# Fitting a minibinder to a PadR family regulator

The surface this binder covers is a patch of tyrosines and prolines, mostly on helices, bordered by positively charged side chains and a neighbouring strand and loop. It belongs to a PadR family transcriptional regulator from Lachnospiraceae.

Target sequence: MELKDKFRKGLMDMLVLKVLSRKDSYAYQIAQTLENVSQNAVTFAVPSMYPLLNRLQRQGFVSSYFLDDPKHRERVYYHIEPAGREQLDLLTEAYSKVKNGVEAILNYSISDMDE

The starting binder, a helical protein of 94 residues: GEEEEDEEDLEEMEEELKELFEEFKKALAKEAKEEGADKEEIKRMVALSPFAAFDIMDMVAEKHPSPATIKYVDEHRDELAEELVEEVYELLFQ

The two are predicted to dock like this:
Amino acid sequence: MELKDKFRKGLMDMLVLKVLSRKDSYAYQIAQTLENVSQNAVTFAVPSMYPLLNRLQRQGFVSSYFLDDPKHRERVYYHIEPAGREQLDLLTEAYSKVKNGVEAILNYSISDMDE
Amino acid sequence: GEEEEDEEDLEEMEEELKELFEEFKKALAKEAKEEGADKEEIKRMVALSPFAAFDIMDMVAEKHPSPATIKYVDEHRDELAEELVEEVYELLFQ
Repeated sequence: MELKDKFRKGLMDMLVLKVLSRKDSYAYQIAQTLENVSQNAVTFAVPSMYPLLNRLQRQGFVSSYFLDDPKHRERVYYHIEPAGREQLDLLTEAYSKVKNGVEAILNYSISDMDE
Repeated sequence: GEEEEDEEDLEEMEEELKELFEEFKKALAKEAKEEGADKEEIKRMVALSPFAAFDIMDMVAEKHPSPATIKYVDEHRDELAEELVEEVYELLFQ
């Protein structure tokens, strides 16, 4: 697996787990939430959501259940587990450190370094 | 005539649906390869496919809300999901 793909998987894992930390959701609903909350800055192809969710479930971070309610179409809903909340905290902390480092580099000025 | 606009929207919807089904199959195959999925994991991916099809159809129908599109999805919903399941099975079990 290439490094670029590993970074992207970690970022999307974090965002999906964050959505589920607020509300049990099905795949399309998660994608809509990402798009709406980020005002279209973060989009995720619905077809790609399913392998991601399946992997998170295999890793024990989420569980799923079938909602057989005539009012709520037959859907597979996902629920974040305690291990998933711990993973979310770890991913969020790691992301914050990288984000701050990137911002420092992007905003640094050579004139501020020398006189 | 005047029904050409509905037929064009339906054709656009069908093409987008086909593209999204292909994207779904590619995403599953990539994940199965990267994770070294065994037969039980592949069976779970196949079993998930009808729900993916329903979600994708809902997404496409929201983008193409014409009466023709709504009728097509309503009439072919199960058939399209079954086709995707068969295609996923063939792809992952080769």

All structures and binding outcomes here are computed, not measured. Each design adds substitutions to the parent, meaning the best binder so far.

## E34A and R77L

Do E34A and R77L do anything to binding at all? Yes, they are predicted to weaken it greatly, so the parent stays.

In the parent, binder Glu34 forms a salt bridge with target Lys9 while sitting near the like-charged target Asp5. Binder Arg77 lies near target Arg73. The substitutions remove possible repulsions along with the bridge, but the design has no reliable pose to show what matters.

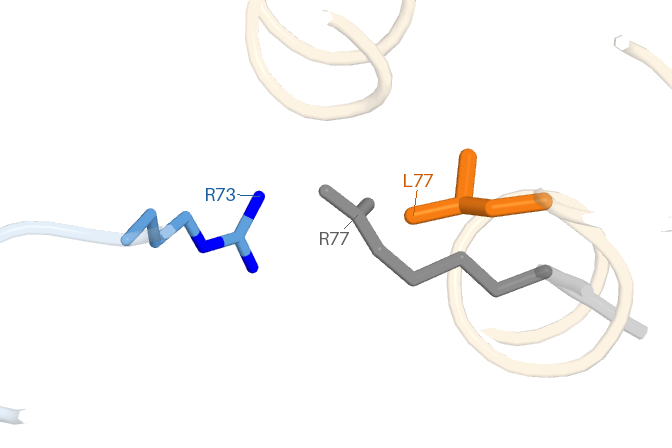
R77L beside target Arg73, overlaid on the parent's pose, with the old side chain gray, the new one orange and the target blue. In every panel, a dashed line is a polar contact in that particular model; the description keeps to bonds found in a majority of the models.

## A52H and M59R

If the parent acquires A52H and M59R, which way does predicted binding move? Downward, and neither is kept.

Both helix 2 positions hold their contacts: 52 with target Tyr50, and 59 with target Tyr28 and Val46. The new Arg59 even bridges to target Glu35. The contacts don't explain the decline, though burying polar groups may carry a cost.

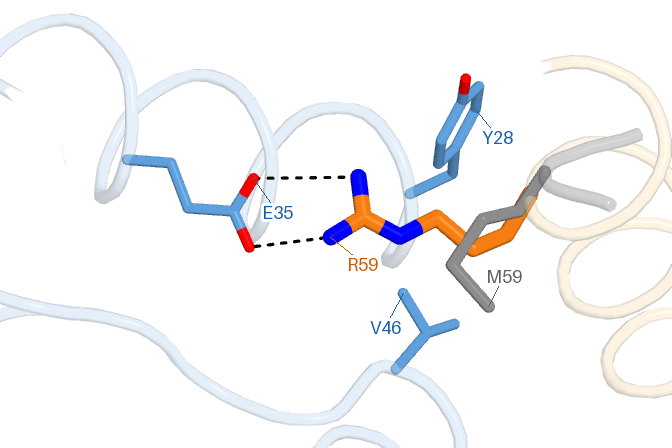
M59R with target Tyr28, Glu35 and Val46.

## A27M and E62R

Does a design with A27M and E62R match, exceed or fall short of the parent's predicted binding? It falls short and is dropped.

Binder Ala27 fits against target Ser48 and Pro51, whereas the longer methionine meets only the proline. At binder position 62, arginine still touches target Tyr28 but loses glutamate's hydrogen bond to it. Either loss could be responsible.

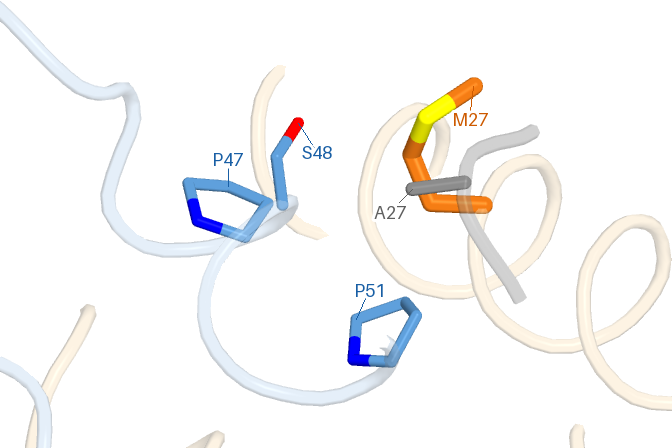
A27M with target Pro47, Ser48 and Pro51.

## R44D and F51P

What are R44D and F51P likely to do to binding? They are predicted to enhance it, and this design becomes the parent.

Binder position 44 only grazes target Asn54, before and after. Binder Phe51 rests against target Phe66 and Val76, and proline keeps just the valine. Elsewhere, binder Leu48 gains contact with target Asn54, while binder Glu35 loses its bridge to target Arg58.

The contacts offer no clear explanation. Aspartate may suit the positive surroundings, or proline may reshape helix 2, but neither is tested alone.

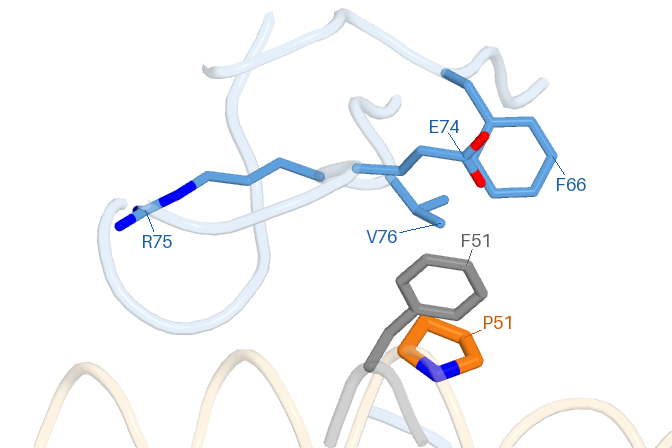
F51P with target Phe66, Glu74, Arg75 and Val76.

## F24I and D58L

Is a design with F24I and D58L worse at binding than the parent? Yes, far worse by prediction, so it is discarded.

Binder Phe24 lies against target Pro47 and Tyr50, and binder Asp58 pairs with target Arg75. Isoleucine lacks the ring and leucine the charge, which may be why no dependable pose emerges.

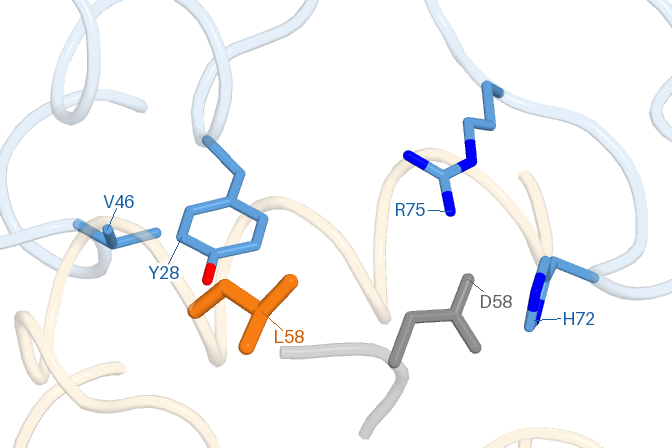
D58L on the parent's pose, with target Tyr28, Val46, His72 and Arg75.

## M59L and D78S

Do M59L and D78S change binding at all? Yes, modelled binding weakens, and the parent stands.

Binder Leu59 touches target Tyr28 and Val46, as methionine does. Position 78, in the binder's third helix, has no lasting target contact in either form. These similar contacts leave the decline unexplained.

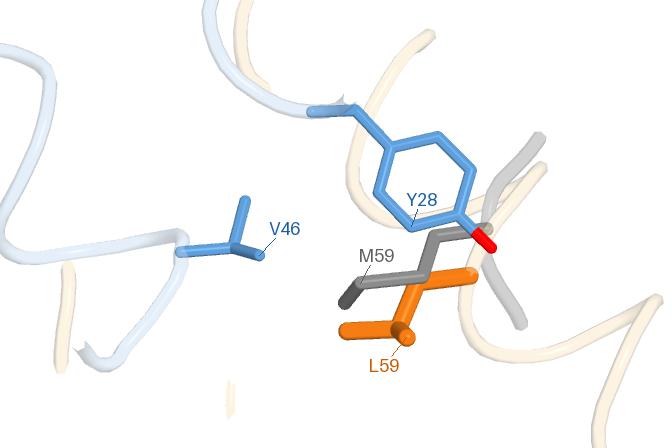
M59L with target Tyr28 and Val46.

## E34A and M59L

Suppose the parent takes on E34A and M59L: where does binding go? Down, according to the prediction, so both are left behind.

Alanine gives up binder Glu34's contact with target Met1 and its bridge to target Lys9. Binder Glu31 also loses its bridges to target Lys9 and Arg55, while binder Leu59 keeps methionine's partners. Poorer charge pairing along helix 1 is a plausible cause, though the branched leucine may contribute.

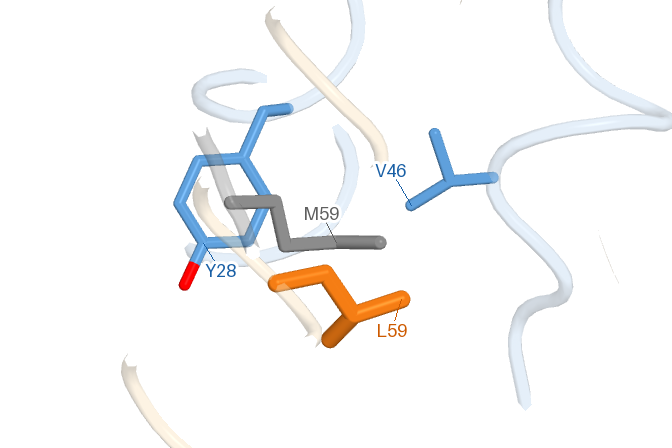
M59L beside target Tyr28 and Val46.

## E34W and A52V

With E34W and A52V, does the design retain, exceed or fall below the parent's binding? It is predicted to fall below, and the parent remains.

Binder Trp34 lies against target Met1 and Lys9 but cannot form glutamate's salt bridge. Binder Val52 meets target Tyr50 as alanine does, with more bulk. Binder Pro51 loses target Val76 and binder Asp58 loses target Arg75, suggesting that helix 2 sits less well.

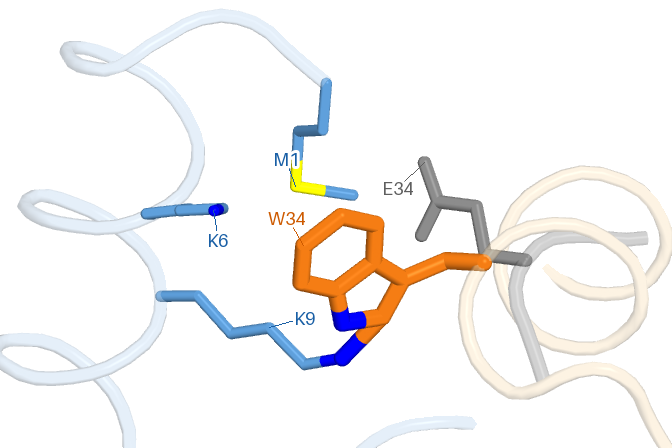
E34W with target Met1, Lys6 and Lys9.

## E23Q and E62P

What should we expect from E23Q and E62P? A large drop in predicted binding, so neither carries forward.

In the parent, binder Glu23 rests on target Pro47, and binder Glu62 only brushes target Tyr28 and Arg75. The design cannot be placed with confidence. Proline may disrupt helix 2 here, and both substitutions remove negative charge.

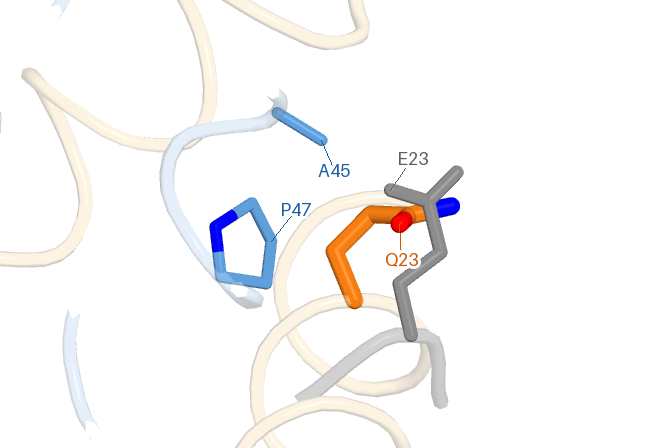
E23Q on the parent's pose, with target Ala45 and Pro47.

## F24Y and L28K

Does a design with F24Y and L28K bind less well than the parent? Yes, much less well in the prediction, and it is set aside.

Binder Tyr24 keeps phenylalanine's contact with target Tyr50 but loses target Pro47. Binder Leu28 covers target Pro51, whereas lysine finds no stable partner. The binder shifts, and its Glu31 loses the bridges to target Lys9 and Arg55. Added polarity probably suits these nonpolar proline rings poorly.

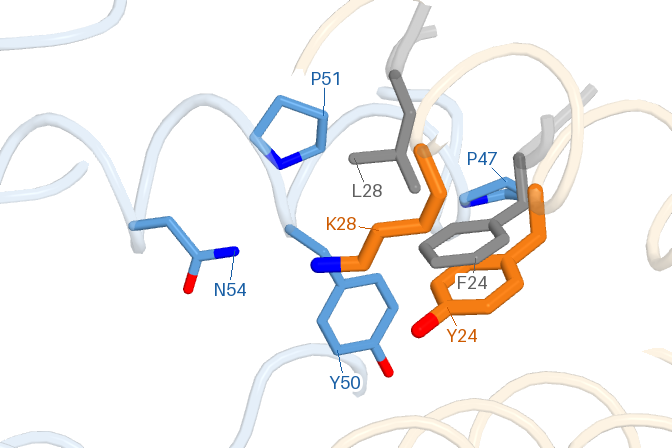
F24Y and L28K with target Pro47, Tyr50, Pro51 and Asn54.

## E23Y and F54L

Do E23Y and F54L have any effect on binding? Yes, computed binding weakens sharply, leaving the parent in place.

The parent sets Glu23 against target Pro47 and Phe54 against target Arg73. Tyrosine may crowd the first site, and leucine lacks the aromatic face that arginine often favors. Without a trustworthy pose, both remain guesses.

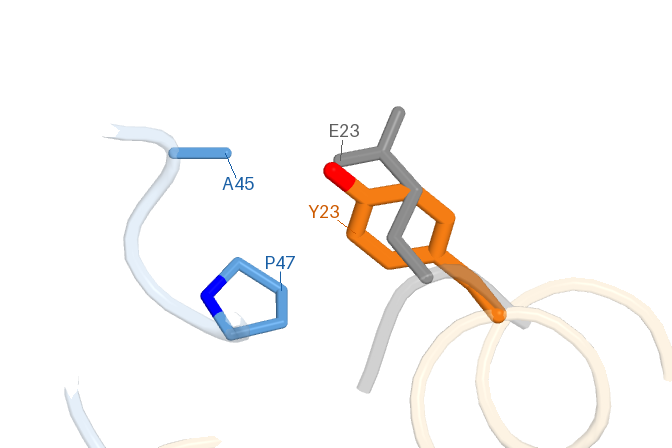
E23Y with target Ala45 and Pro47.

## D55T and E62D

If D55T and E62D enter the parent, which direction does binding take? Steeply downward in the prediction, so they are dropped.

Binder Asp55 hydrogen bonds to target Tyr50, and neutral, branched threonine may be a poor replacement. Aspartate shortens binder Glu62, which already scarcely reaches target Tyr28 and Arg75. The design's own contacts are uncertain because no convincing pose appears.

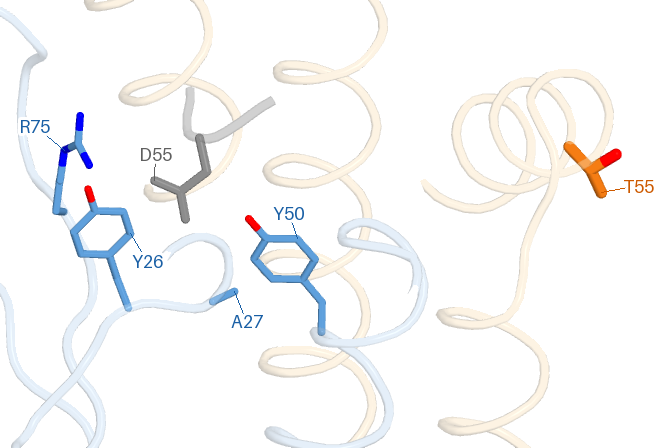
D55T on the parent's pose, with target Tyr26, Ala27, Tyr50 and Arg75.

## D55G and D58L

Does a design carrying D55G and D58L equal, beat or trail the parent? It trails far behind in predicted binding and is not kept.

The substitutions remove the binder carboxylates that engage target Tyr50 and Arg75, and glycine may also loosen helix 2. Either effect could explain why the binder's placement is unresolved.

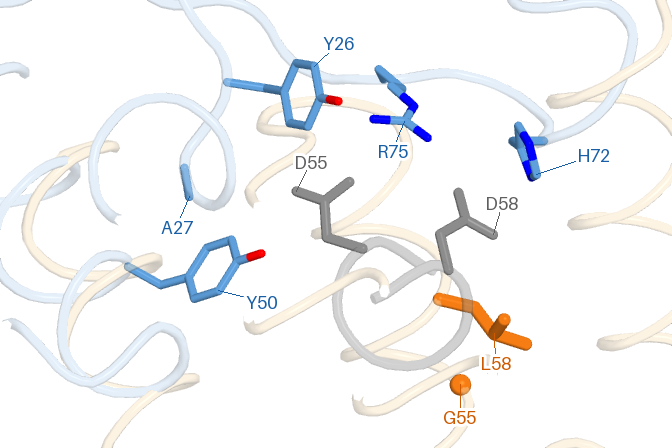
D55G and D58L on the parent's pose, with target Tyr26, Ala27, Tyr50, His72 and Arg75.

## L20R and F24W

How are L20R and F24W likely to affect binding? They are expected to diminish it greatly, so the parent is unchanged.

Binder Leu20 and Phe24 both cover target Pro47, with the ring also meeting target Tyr50. A charge and a larger ring may not fit this nonpolar cluster, though there is no reliable pose to check.

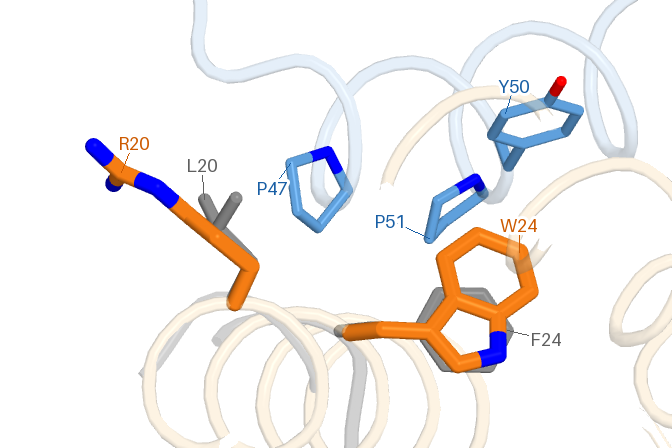
L20R and F24W with target Pro47, Tyr50 and Pro51.

## L28M and E62N

Is binding poorer with L28M and E62N than in the parent? Yes, it is predicted to be far poorer, and both are discarded.

Flexible methionine replaces the binder leucine on target Pro51, and asparagine removes a charge near target Tyr28 and Arg75. No clear pose results, and the parent's contacts hardly explain so large an effect.

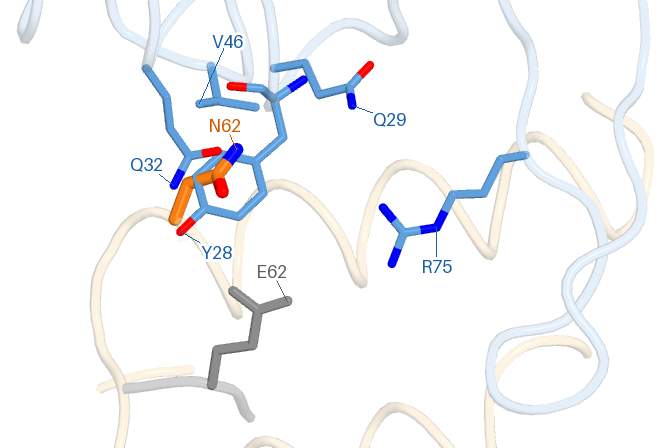
E62N on the parent's pose, with target Tyr28, Gln29, Gln32, Val46 and Arg75.

## A37L and D55E

Do A37L and D55E make any difference to binding? Yes, they are predicted to strengthen it, and both are kept.

Binder Ala37, in a loop, has no consistent target contact, but leucine reaches target Arg58. Binder Glu55 preserves aspartate's hydrogen bond to target Tyr50, adds one to the backbone of target Tyr28, and bridges to target Arg75. It also nestles against target Tyr26, Tyr50 and Arg75.

The extra methylene plausibly carries the charge to a better spot, though Leu37 may share the credit.

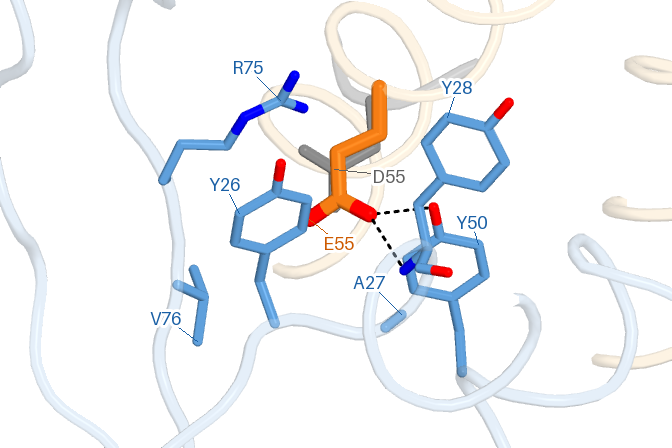
D55E with target Tyr26, Ala27, Tyr28, Tyr50, Arg75 and Val76.

## The resulting binder

The best design combines A37L, R44D, F51P and D55E. Its predicted binding is far better than that of the start, and its interface is modelled with confidence.

Final sequence: GEEEEDEEDLEEMEEELKELFEEFKKALAKEAKEEGLDKEEIKDMVALSPPAAFEIMDMVAEKHPSPATIKYVDEHRDELAEELVEEVYELLFQ

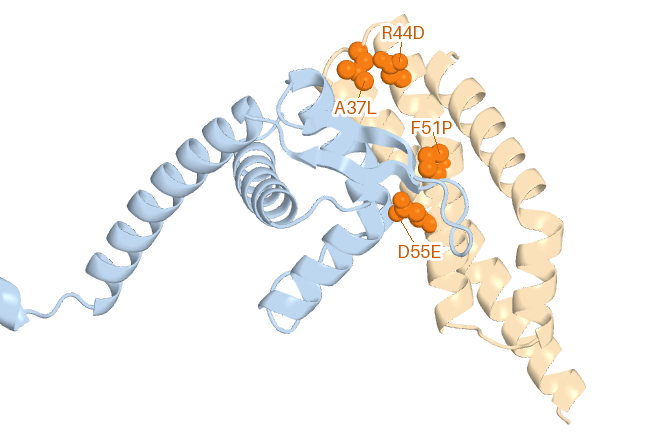
The whole final complex, with the target pale blue, the binder pale orange and side chains that differ from the start as orange spheres.

## What this target wants

The predictions favor a nonpolar centre over target Pro47, Tyr50 and Pro51, supplied by binder Leu20, Phe24, Leu28 and Leu48, with small alanines at 27 and 52. Beside it, binder Met59 covers target Tyr28 and Val46.

Around that centre, they favor acids that reach the target's positive charges. In the final model, binder Glu31 pairs with target Arg55 and Arg58, binder Glu34 and Glu35 with target Lys9, and binder Glu55 and Asp58 with target Arg75. The binder's Glu55, which also hydrogen bonds among the tyrosines, is favored together with its Leu37, as is its Asp44 together with its Pro51.

The predictions argue against adding bulk or polarity to the centre, replacing binder Met59 with leucine or arginine, and removing the acids at binder positions 23, 34, 55, 58 and 62. Every substitution comes with a partner, so these preferences are inferred from pairs.